Biochemist: A tryptophan stands out on one helix of our target, a UspA domain-containing protein, and a 65-residue minibinder is modelled against it.

The target sequence is: MDMTSLIAEIGSRPAHEISCRRILVPVDGSHASMHAAGWAIELARVAEAELTVLMVVDYDAHVSALEQVSTSGYMPAELKISAYRLLAELMHEIPRSIRAHPRVEEGNPGEMIVAVAAEEESNLIVMGMRGFGTFERLAFGSVSSYVSKHAQCAVLLSK

The starting binder is: GAEFREEGGFSVMYIPEDPNEDKVQNPDVIFVMAYDEGDEEAAAEARRDVAEITALVLRFIAARQ

Folding the sequences together gives this model.
């Protein structure tokens, strides 16, 4: 069966028979990640899927920038507090009919996204696509490129 | 329309938000599923996974029209 016929067959089924039960959406507060969160919320509604909204605090990226300017550095706790605040604001906007839960992790974003998706057995990761045209002309961010290559489930990249 | 491609160990689906447009060059949504190159069983599983998510996305896009 070719791809077009397979999609048409699957699309004739009720939404609850489509195998997408767990969706992971990493967010970092950027416009692209918030747009991707909109996609993830709507897909979770249609598929009746559980939604995990993940923020990864990357201390290494912020510490490296601070070390170029000062050895005293910024407090990592301020980054984590900002993450929890943004996540709380986003969770408030999610319809109560959706089973959604927040999650905060610390570490390399790409690695943590892949690890959380594997741990939760996510069926779909939803991320922002920056400058992505055709596949051969990709201008992926480093995080979305890593996740696309290493995830064990499908990755949706949205504009 | 949606367009499917397989290359370099990836199953890729390009989807325009407007279902009447063929925008492989400027898609609004792209699905990517990696698989071990040369593993035909893994490639087939990736194709089915991509197709299932694509059907879901197209249903959502149609509902917005």
């Amino acid at each position: 069966m070719d791809m077009t016929s397979l999609i048409a067959e699957i699309g004739s089924r009720p939404a609850h028979e489509i195998s997408c039960r767990r969706i992971l959406v990493p967010v970092d507060g950027s416009h692209a990640s918030m747009h991707a969160a909109g996609w993830a919320i709507e897909l979770a509604r249609v598929a009746e899927a559980e939604l995990t909204v993940l923020m990864v605090v990357d201390y290494d990226a912020h510490v490296s920038a601070l070390e170029q300017v000062s050895t005293s550095g910024y407090m990592p706790a301020e980054l984590k507090i900002s993450a929890y605040r943004l996540l709380a604001e986003l969770m408030h906007e999610i319809p109560r009919s959706i089973r959604a839960h927040p999650r905060v992790e610390e570490g390399n974003p790409g690695e943590m996204i892949v690890a959380v998706a594997a741990e939760e057995e996510s069926n779909l990761i939803v991320m922002g696509m920056r400058g992505f045209g055709t596949f051969e002309r990709l201008a992926f961010g480093s995080v979305s490129s890593y996740v696309s290559k290493h995830a064990q489930c499908a990755v949706l990249l949205s504009k | 329309g949606a367009e499917f491609r397989e290359e370099g160990g990836f199953s890729v689906m390009y989807i325009p938000e407007d279902p009447n447009e063929d925008k492989v060059q400027n898609p609004d949504v792209i699905f990517v599923m990696a698989y071990d190159e040369g593993d035909e069983e893994a490639a087939a599983e990736a194709r089915r996974d991509v197709a299932e998510i694509t059907a879901l996305v197209l249903r959502f896009i149609a509902a917005r029209q």

How do they meet?

Structural biologist: That is target Trp39. The binder's helix lies against it and nearby nonpolar side chains, while its third strand pairs with the target backbone from Val155 to Lys159. All structures and binding outcomes here are computed, and none is measured. Each mutant is built on, and compared with, the best design so far, the baseline.

Biochemist: Would p.Met33Asn with p.Val57Phe make binding worse or better?

Structural biologist: Better, by prediction, so this becomes the baseline. On the third strand, Asn33 keeps methionine's contact with target Ala154 but loses Gln152 and Cys153. On the helix, Phe57 keeps target Trp39 and loses Leu43. Those losses don't explain the gain, and neither replacement can be credited alone.

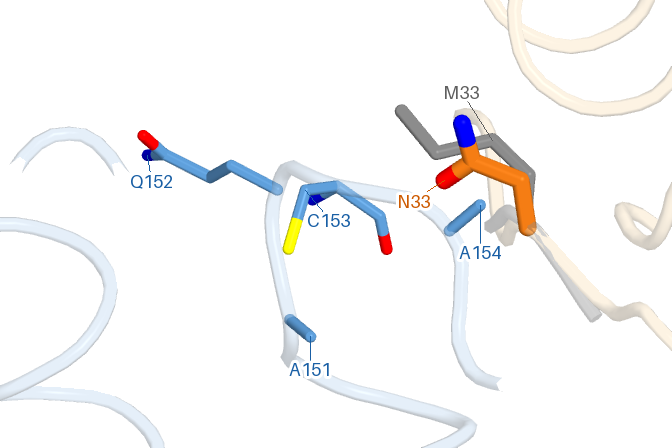
The p.Met33Asn site, with the old side chain gray, the new one orange, and target Ala151, Gln152, Cys153 and Ala154 blue. Only one of the repeated predictions is pictured each time, with dashes for its possible hydrogen bonds; some don't hold up in repeat predictions, and the text doesn't count them.

Biochemist: If the binder carries p.Val32Trp and p.Ala34Asp, does binding get stronger?

Structural biologist: No, it is predicted to weaken greatly, and the baseline stays. Val32 packs and pairs its backbone with target Val155, while Ala34 touches target Lys149. The mutant cannot be placed reliably, so its contacts are unknown. Added bulk or charge may disrupt this paired strand.

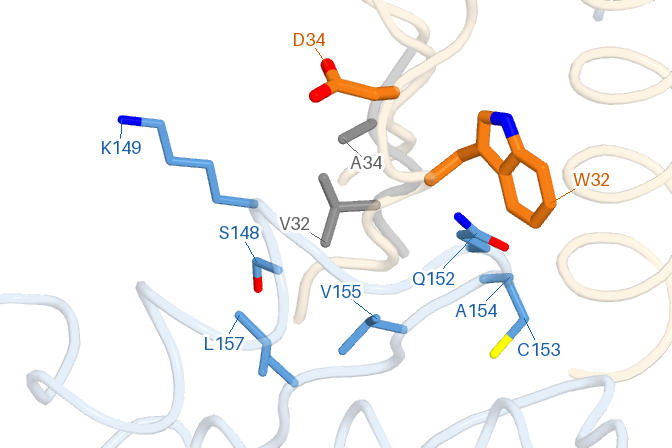
Replacements p.Val32Trp and p.Ala34Asp, with target Ser148, Lys149 and Val155.

Biochemist: What is the expected outcome of p.Phe31Ile?

Structural biologist: Probably much improved binding, and it is carried forward. Both side chains rest against target Leu156, and binder Glu17 gains contact with target Trp39. My inference is that isoleucine, smaller and well suited to strands through its beta branching, fits this pairing better than an aromatic ring.

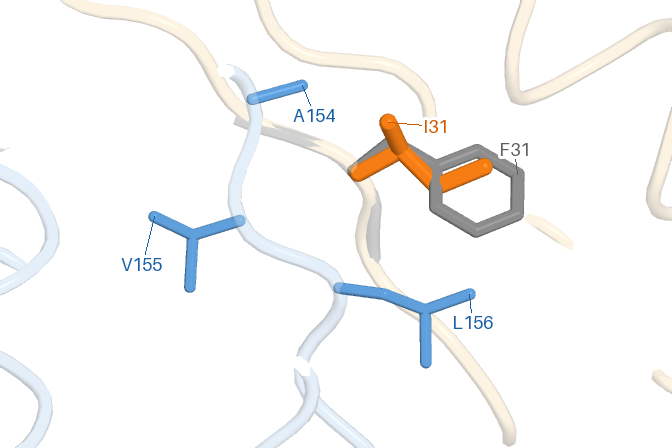
The p.Phe31Ile site beside target Ala154, Val155 and Leu156.

Biochemist: Hypothetically, would p.Glu7Leu with p.Arg59Ile hurt or help?

Structural biologist: Neither, in the prediction, so neither is kept. On the first strand, Leu7 replaces a like-charge approach to target Glu136 with packing. Helix residue 59 loses its hydrogen bonds to the backbone of target Gly11 and Arg13, and now only grazes Ala15 and Val46. Gains and losses may cancel.

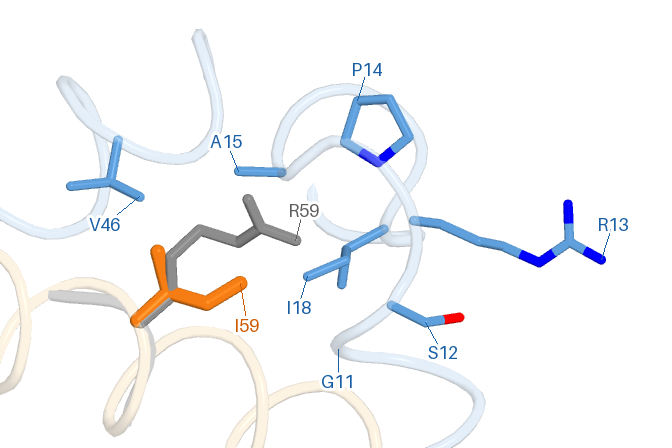
The p.Arg59Ile site with target Gly11, Arg13, Ala15 and Val46.

Biochemist: Would p.Asn33Met and p.Phe60Ile strengthen binding?

Structural biologist: Yes, predicted binding strengthens, making this the baseline. The restored Met33 regains target Cys153. On the helix, Ile60 keeps phenylalanine's contacts with target Trp39, Glu42 and Val46 and adds Leu43. Binder Arg64 now reaches target Trp39, although binder Leu56 loses target Leu43 and Val46. Aliphatic side chains may fit these largely nonpolar patches better, but their contributions can't be separated.

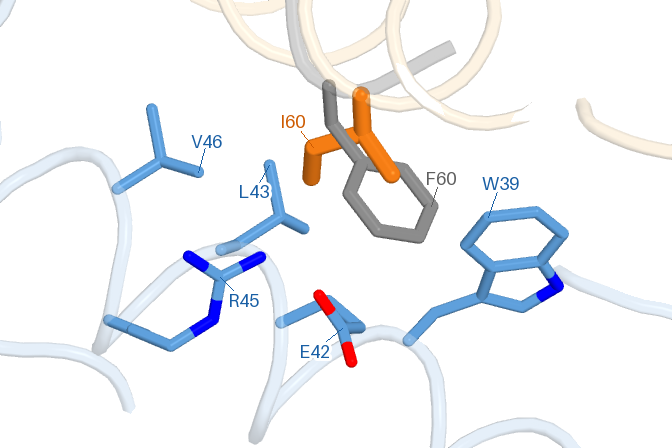
The p.Phe60Ile site among target Trp39, Glu42, Leu43 and Val46.

Biochemist: What should we expect from p.Phe4Tyr with p.Ile53Val?

Structural biologist: Probably unchanged binding, so the baseline holds. Either ring on the first strand contacts target Met3. The shorter Val53 on the helix keeps target Leu124 but loses Cys20, while binder Glu52 gains hydrogen bonds to target Ser19, perhaps compensating.

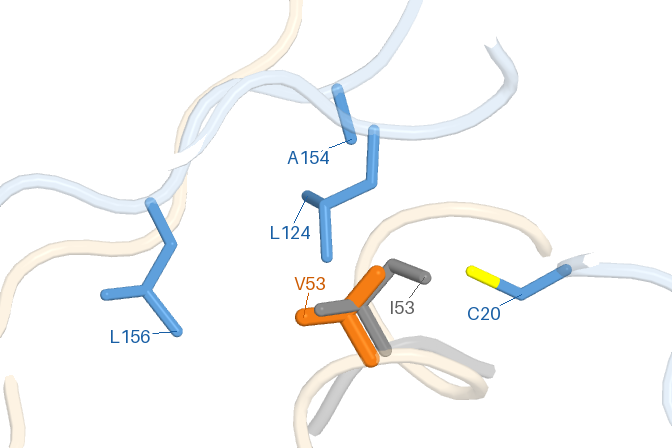
The p.Ile53Val site near target Cys20 and Leu124.

Biochemist: Would the binder fare worse or better with p.Lys23Pro and p.Phe57Val?

Structural biologist: Better, as modelled, and both enter the baseline. Loop residue 23 has no lasting target contact either way, though proline may stiffen the loop. Val57 keeps target Trp39 and gives up Leu156. Elsewhere, binder Val29 gains target Trp39 and binder Arg64 forms a salt bridge with target Glu42, while binder Asn26 loses its hydrogen bond to target Lys159. Either replacement could be responsible.

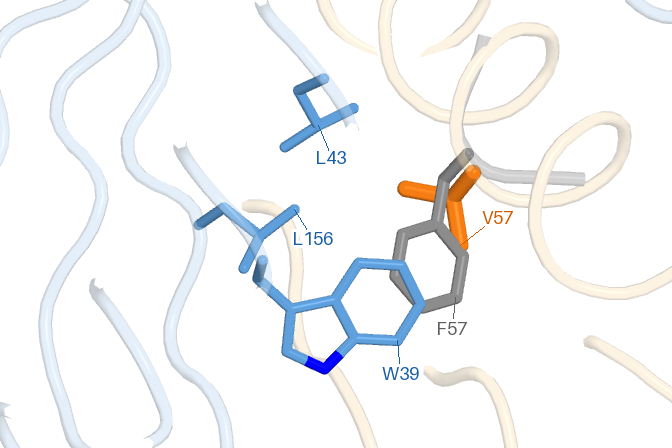
The p.Phe57Val site with target Trp39, Leu43 and Leu156.

Biochemist: With p.Phe10Lys and p.Val32Gln, does binding tighten?

Structural biologist: No, it is expected to stay about the same, and neither is kept. On the second strand, Phe10 leans on target Lys149, whereas lysine finds no stable partner. Gln32 preserves the backbone hydrogen bond to target Val155 and shifts its packing to Ser148, suggesting that the pairing matters more than valine itself.

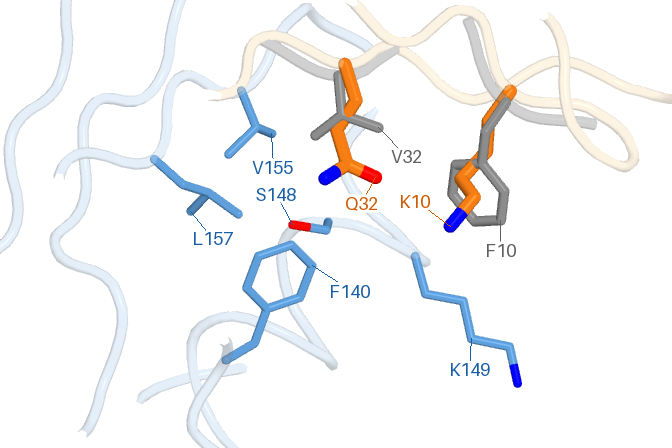
Replacements p.Val32Gln and p.Phe10Lys, with target Ser148, Lys149 and Val155.

Biochemist: What is the likely result of p.Val29Ser with p.Ile60Met?

Structural biologist: Probably diminished binding, and on that prediction the baseline stays. Met60 meets the same target residues as isoleucine. On the third strand, small, polar Ser29 loses valine's packing against target Trp39 and Leu156 and merely brushes Leu157. Binder Asp28 also loses its backbone hydrogen bond to target Lys159. A loosened strand is plausible, though methionine may contribute.

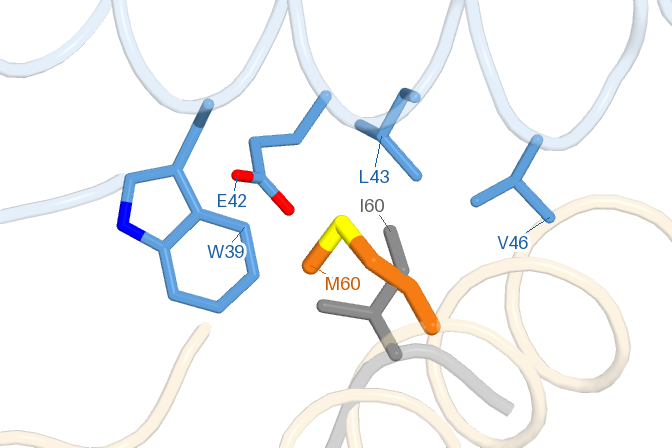
The p.Ile60Met site among target Trp39, Glu42, Leu43 and Val46.

Biochemist: Would p.Ile31Leu with p.Ile61Phe make a worse binder or a better one?

Structural biologist: Neither, by prediction, so the baseline is unchanged. Leu31 still meets target Leu156, and Phe61 on the helix still meets target Trp39, although binder Arg64 loses that ring. Both positions remain hydrophobic, which may be why the exchange is tolerated.

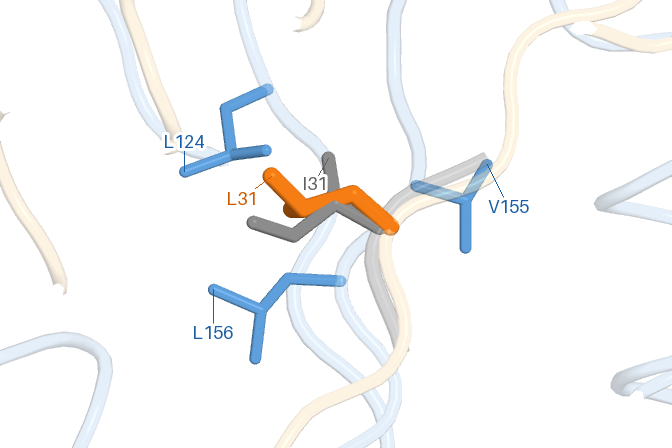
The p.Ile31Leu site beside target Leu124, Val155 and Leu156.

Biochemist: If it carries p.Val32Leu and p.Glu52Pro, does it bind more strongly?

Structural biologist: No, computed binding is about the same, and both are set aside. Leu32 keeps its backbone bond and packing with target Val155 and adds Ser148. Pro52 retains target Ile10 but loses Ile18. Proline often strains a helix, yet no net penalty appears for this pair.

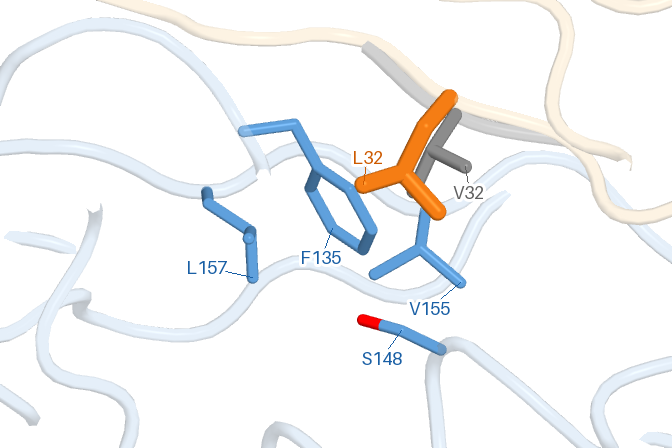
The p.Val32Leu site with target Phe135, Ser148, Val155 and Leu157.

Biochemist: What outcome is expected for p.Ile30Phe with p.Arg59Tyr?

Structural biologist: Probably unchanged binding, leaving the baseline in place. On the third strand, Phe30 keeps target Met129 and the backbone bond to Leu157, and now packs against that leucine too. Tyr59 trades arginine's hydrogen bonds for contact with target Val46. New packing may offset the lost polar contacts.

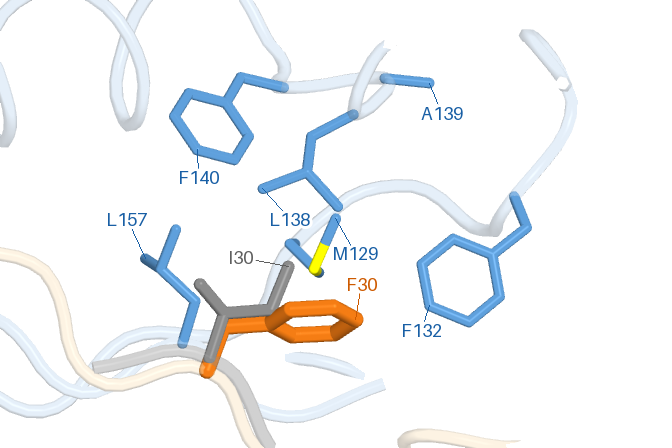
The p.Ile30Phe site near target Met129, Phe140 and Leu157.

Biochemist: Hypothetically, are p.Phe10His and p.Arg64Trp worse or better for binding?

Structural biologist: Neither, as modelled, and they are not retained. Residue 10 switches from target Lys149 to Phe135. Near the helix end, Trp64 still touches target Trp39 but cannot form the salt bridge to Glu42, so that bridge seems dispensable here.

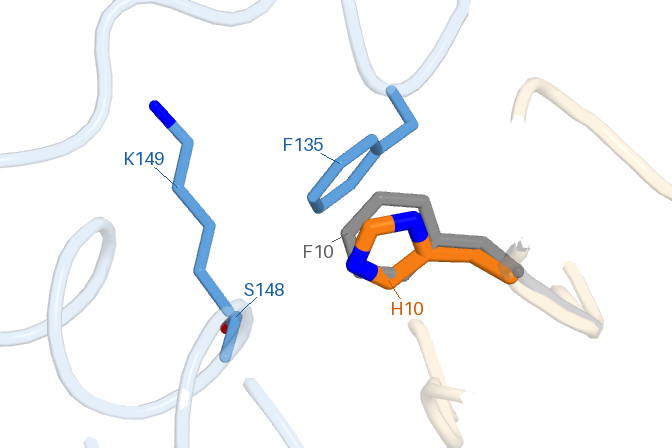
The p.Phe10His site with target Phe135, Ser148 and Lys149.

Biochemist: Would binding strengthen with p.Phe10Gln and p.Arg47Leu?

Structural biologist: No, predicted binding stays level, and the baseline stands. Gln10 only skims target Ser148 and Lys149, again suggesting that the ring is optional. On the helix, Leu47 contacts target Met3 as arginine does, so a hydrocarbon surface may suffice there.

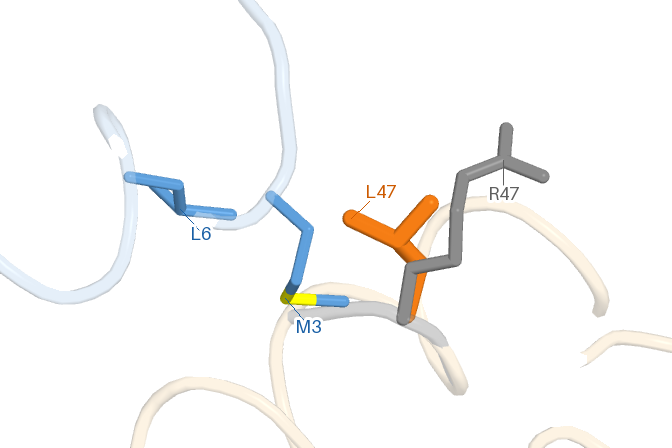
The p.Arg47Leu site beside target Met3 and Leu6.

Biochemist: What is the prediction for p.Asp28Tyr with p.Arg59Trp?

Structural biologist: Probably unchanged binding, so neither is adopted. At the start of the third strand, Tyr28 loses the backbone bond to target Lys159 and makes only glancing contacts. Trp59 exchanges hydrogen bonds to target Gly11 and Arg13 for packing against Val46. None of those bonds appears essential.

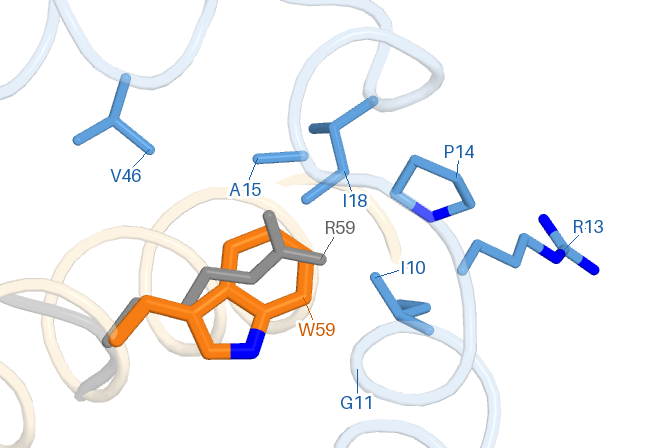
The p.Arg59Trp site with target Gly11, Arg13 and Val46.

Biochemist: Would p.Ala51Tyr worsen binding or improve it?

Structural biologist: Neither, by prediction, so alanine stays. Tyrosine on the helix keeps target Met3 and Leu6 and adds Ile7, but binder Leu56 loses target Cys20 and Ala47. There seems to be room for a ring, without net benefit.

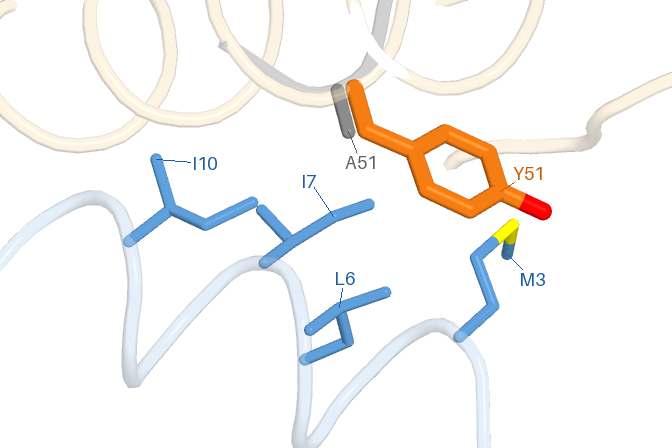
The p.Ala51Tyr site among target Met3, Leu6, Ile7 and Ile10.

Biochemist: If the binder carries p.Arg47Met and p.Val57Phe, is binding stronger?

Structural biologist: No, it is computed to be about the same, and the baseline remains. Met47 keeps target Met3 and adds Asp2. Phe57 keeps target Trp39 and adds Leu156, while binder Val29 loses that tryptophan. The two binder side chains may compete for the same surface.

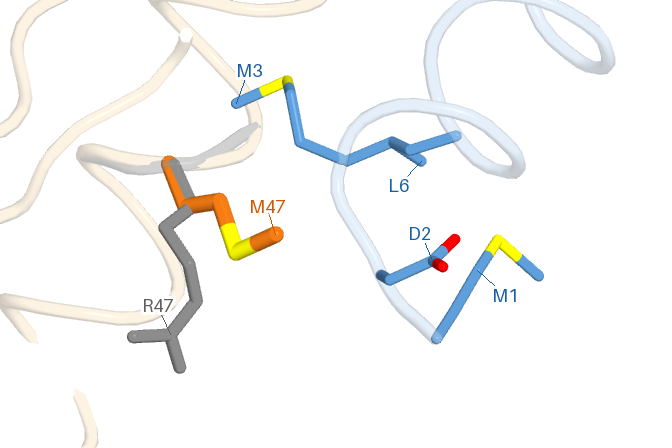
The p.Arg47Met site near target Met1, Asp2, Met3 and Leu6.

Biochemist: Which design comes out best overall?

Structural biologist: The one carrying p.Lys23Pro, p.Phe31Ile and p.Phe60Ile, with positions 33 and 57 back at their starting residues. It is predicted to bind far better than the start, with a confidently modelled interface.

Its sequence is: GAEFREEGGFSVMYIPEDPNEDPVQNPDVIIVMAYDEGDEEAAAEARRDVAEITALVLRIIAARQ

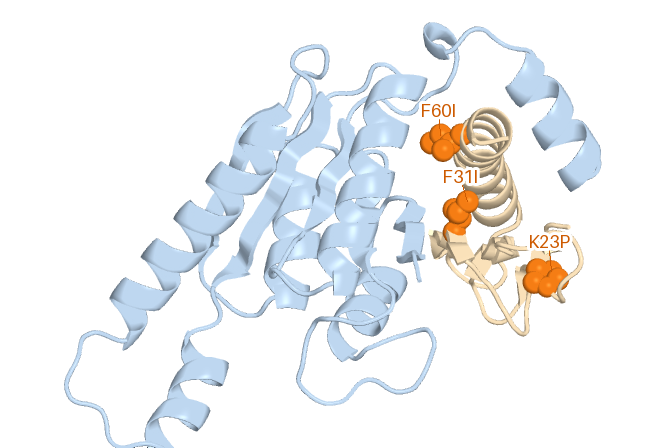
The whole final complex, with the target pale blue, the binder pale orange and side chains that differ from the start as orange spheres.

Biochemist: So what does this target want from a binder?

Structural biologist: The predictions favor a paired strand beside a hydrophobic helix face. On the strand, binder residues 30 and 32 hydrogen-bond to the backbone of target Leu157 and Val155. The clearest preference is at binder position 31, where isoleucine or leucine suits target Leu156 better than phenylalanine does. Valine at 29 links target Leu156 and Trp39.

On the helix, the favored design surrounds target Trp39 with nonpolar residues at 57, 60 and 61, although isoleucine at 60 and the loop proline at 23 are supported only alongside other replacements. Binder Ile53 and Leu56 cover the patch around target Cys20. Binder positions 10, 47 and 59 accept varied chemistry, and extra bulk at 30, 51 or 61 shows no predicted benefit.

The predictions disfavor serine at 29 combined with methionine at 60 and, most strongly, tryptophan at 32 combined with aspartate at 34.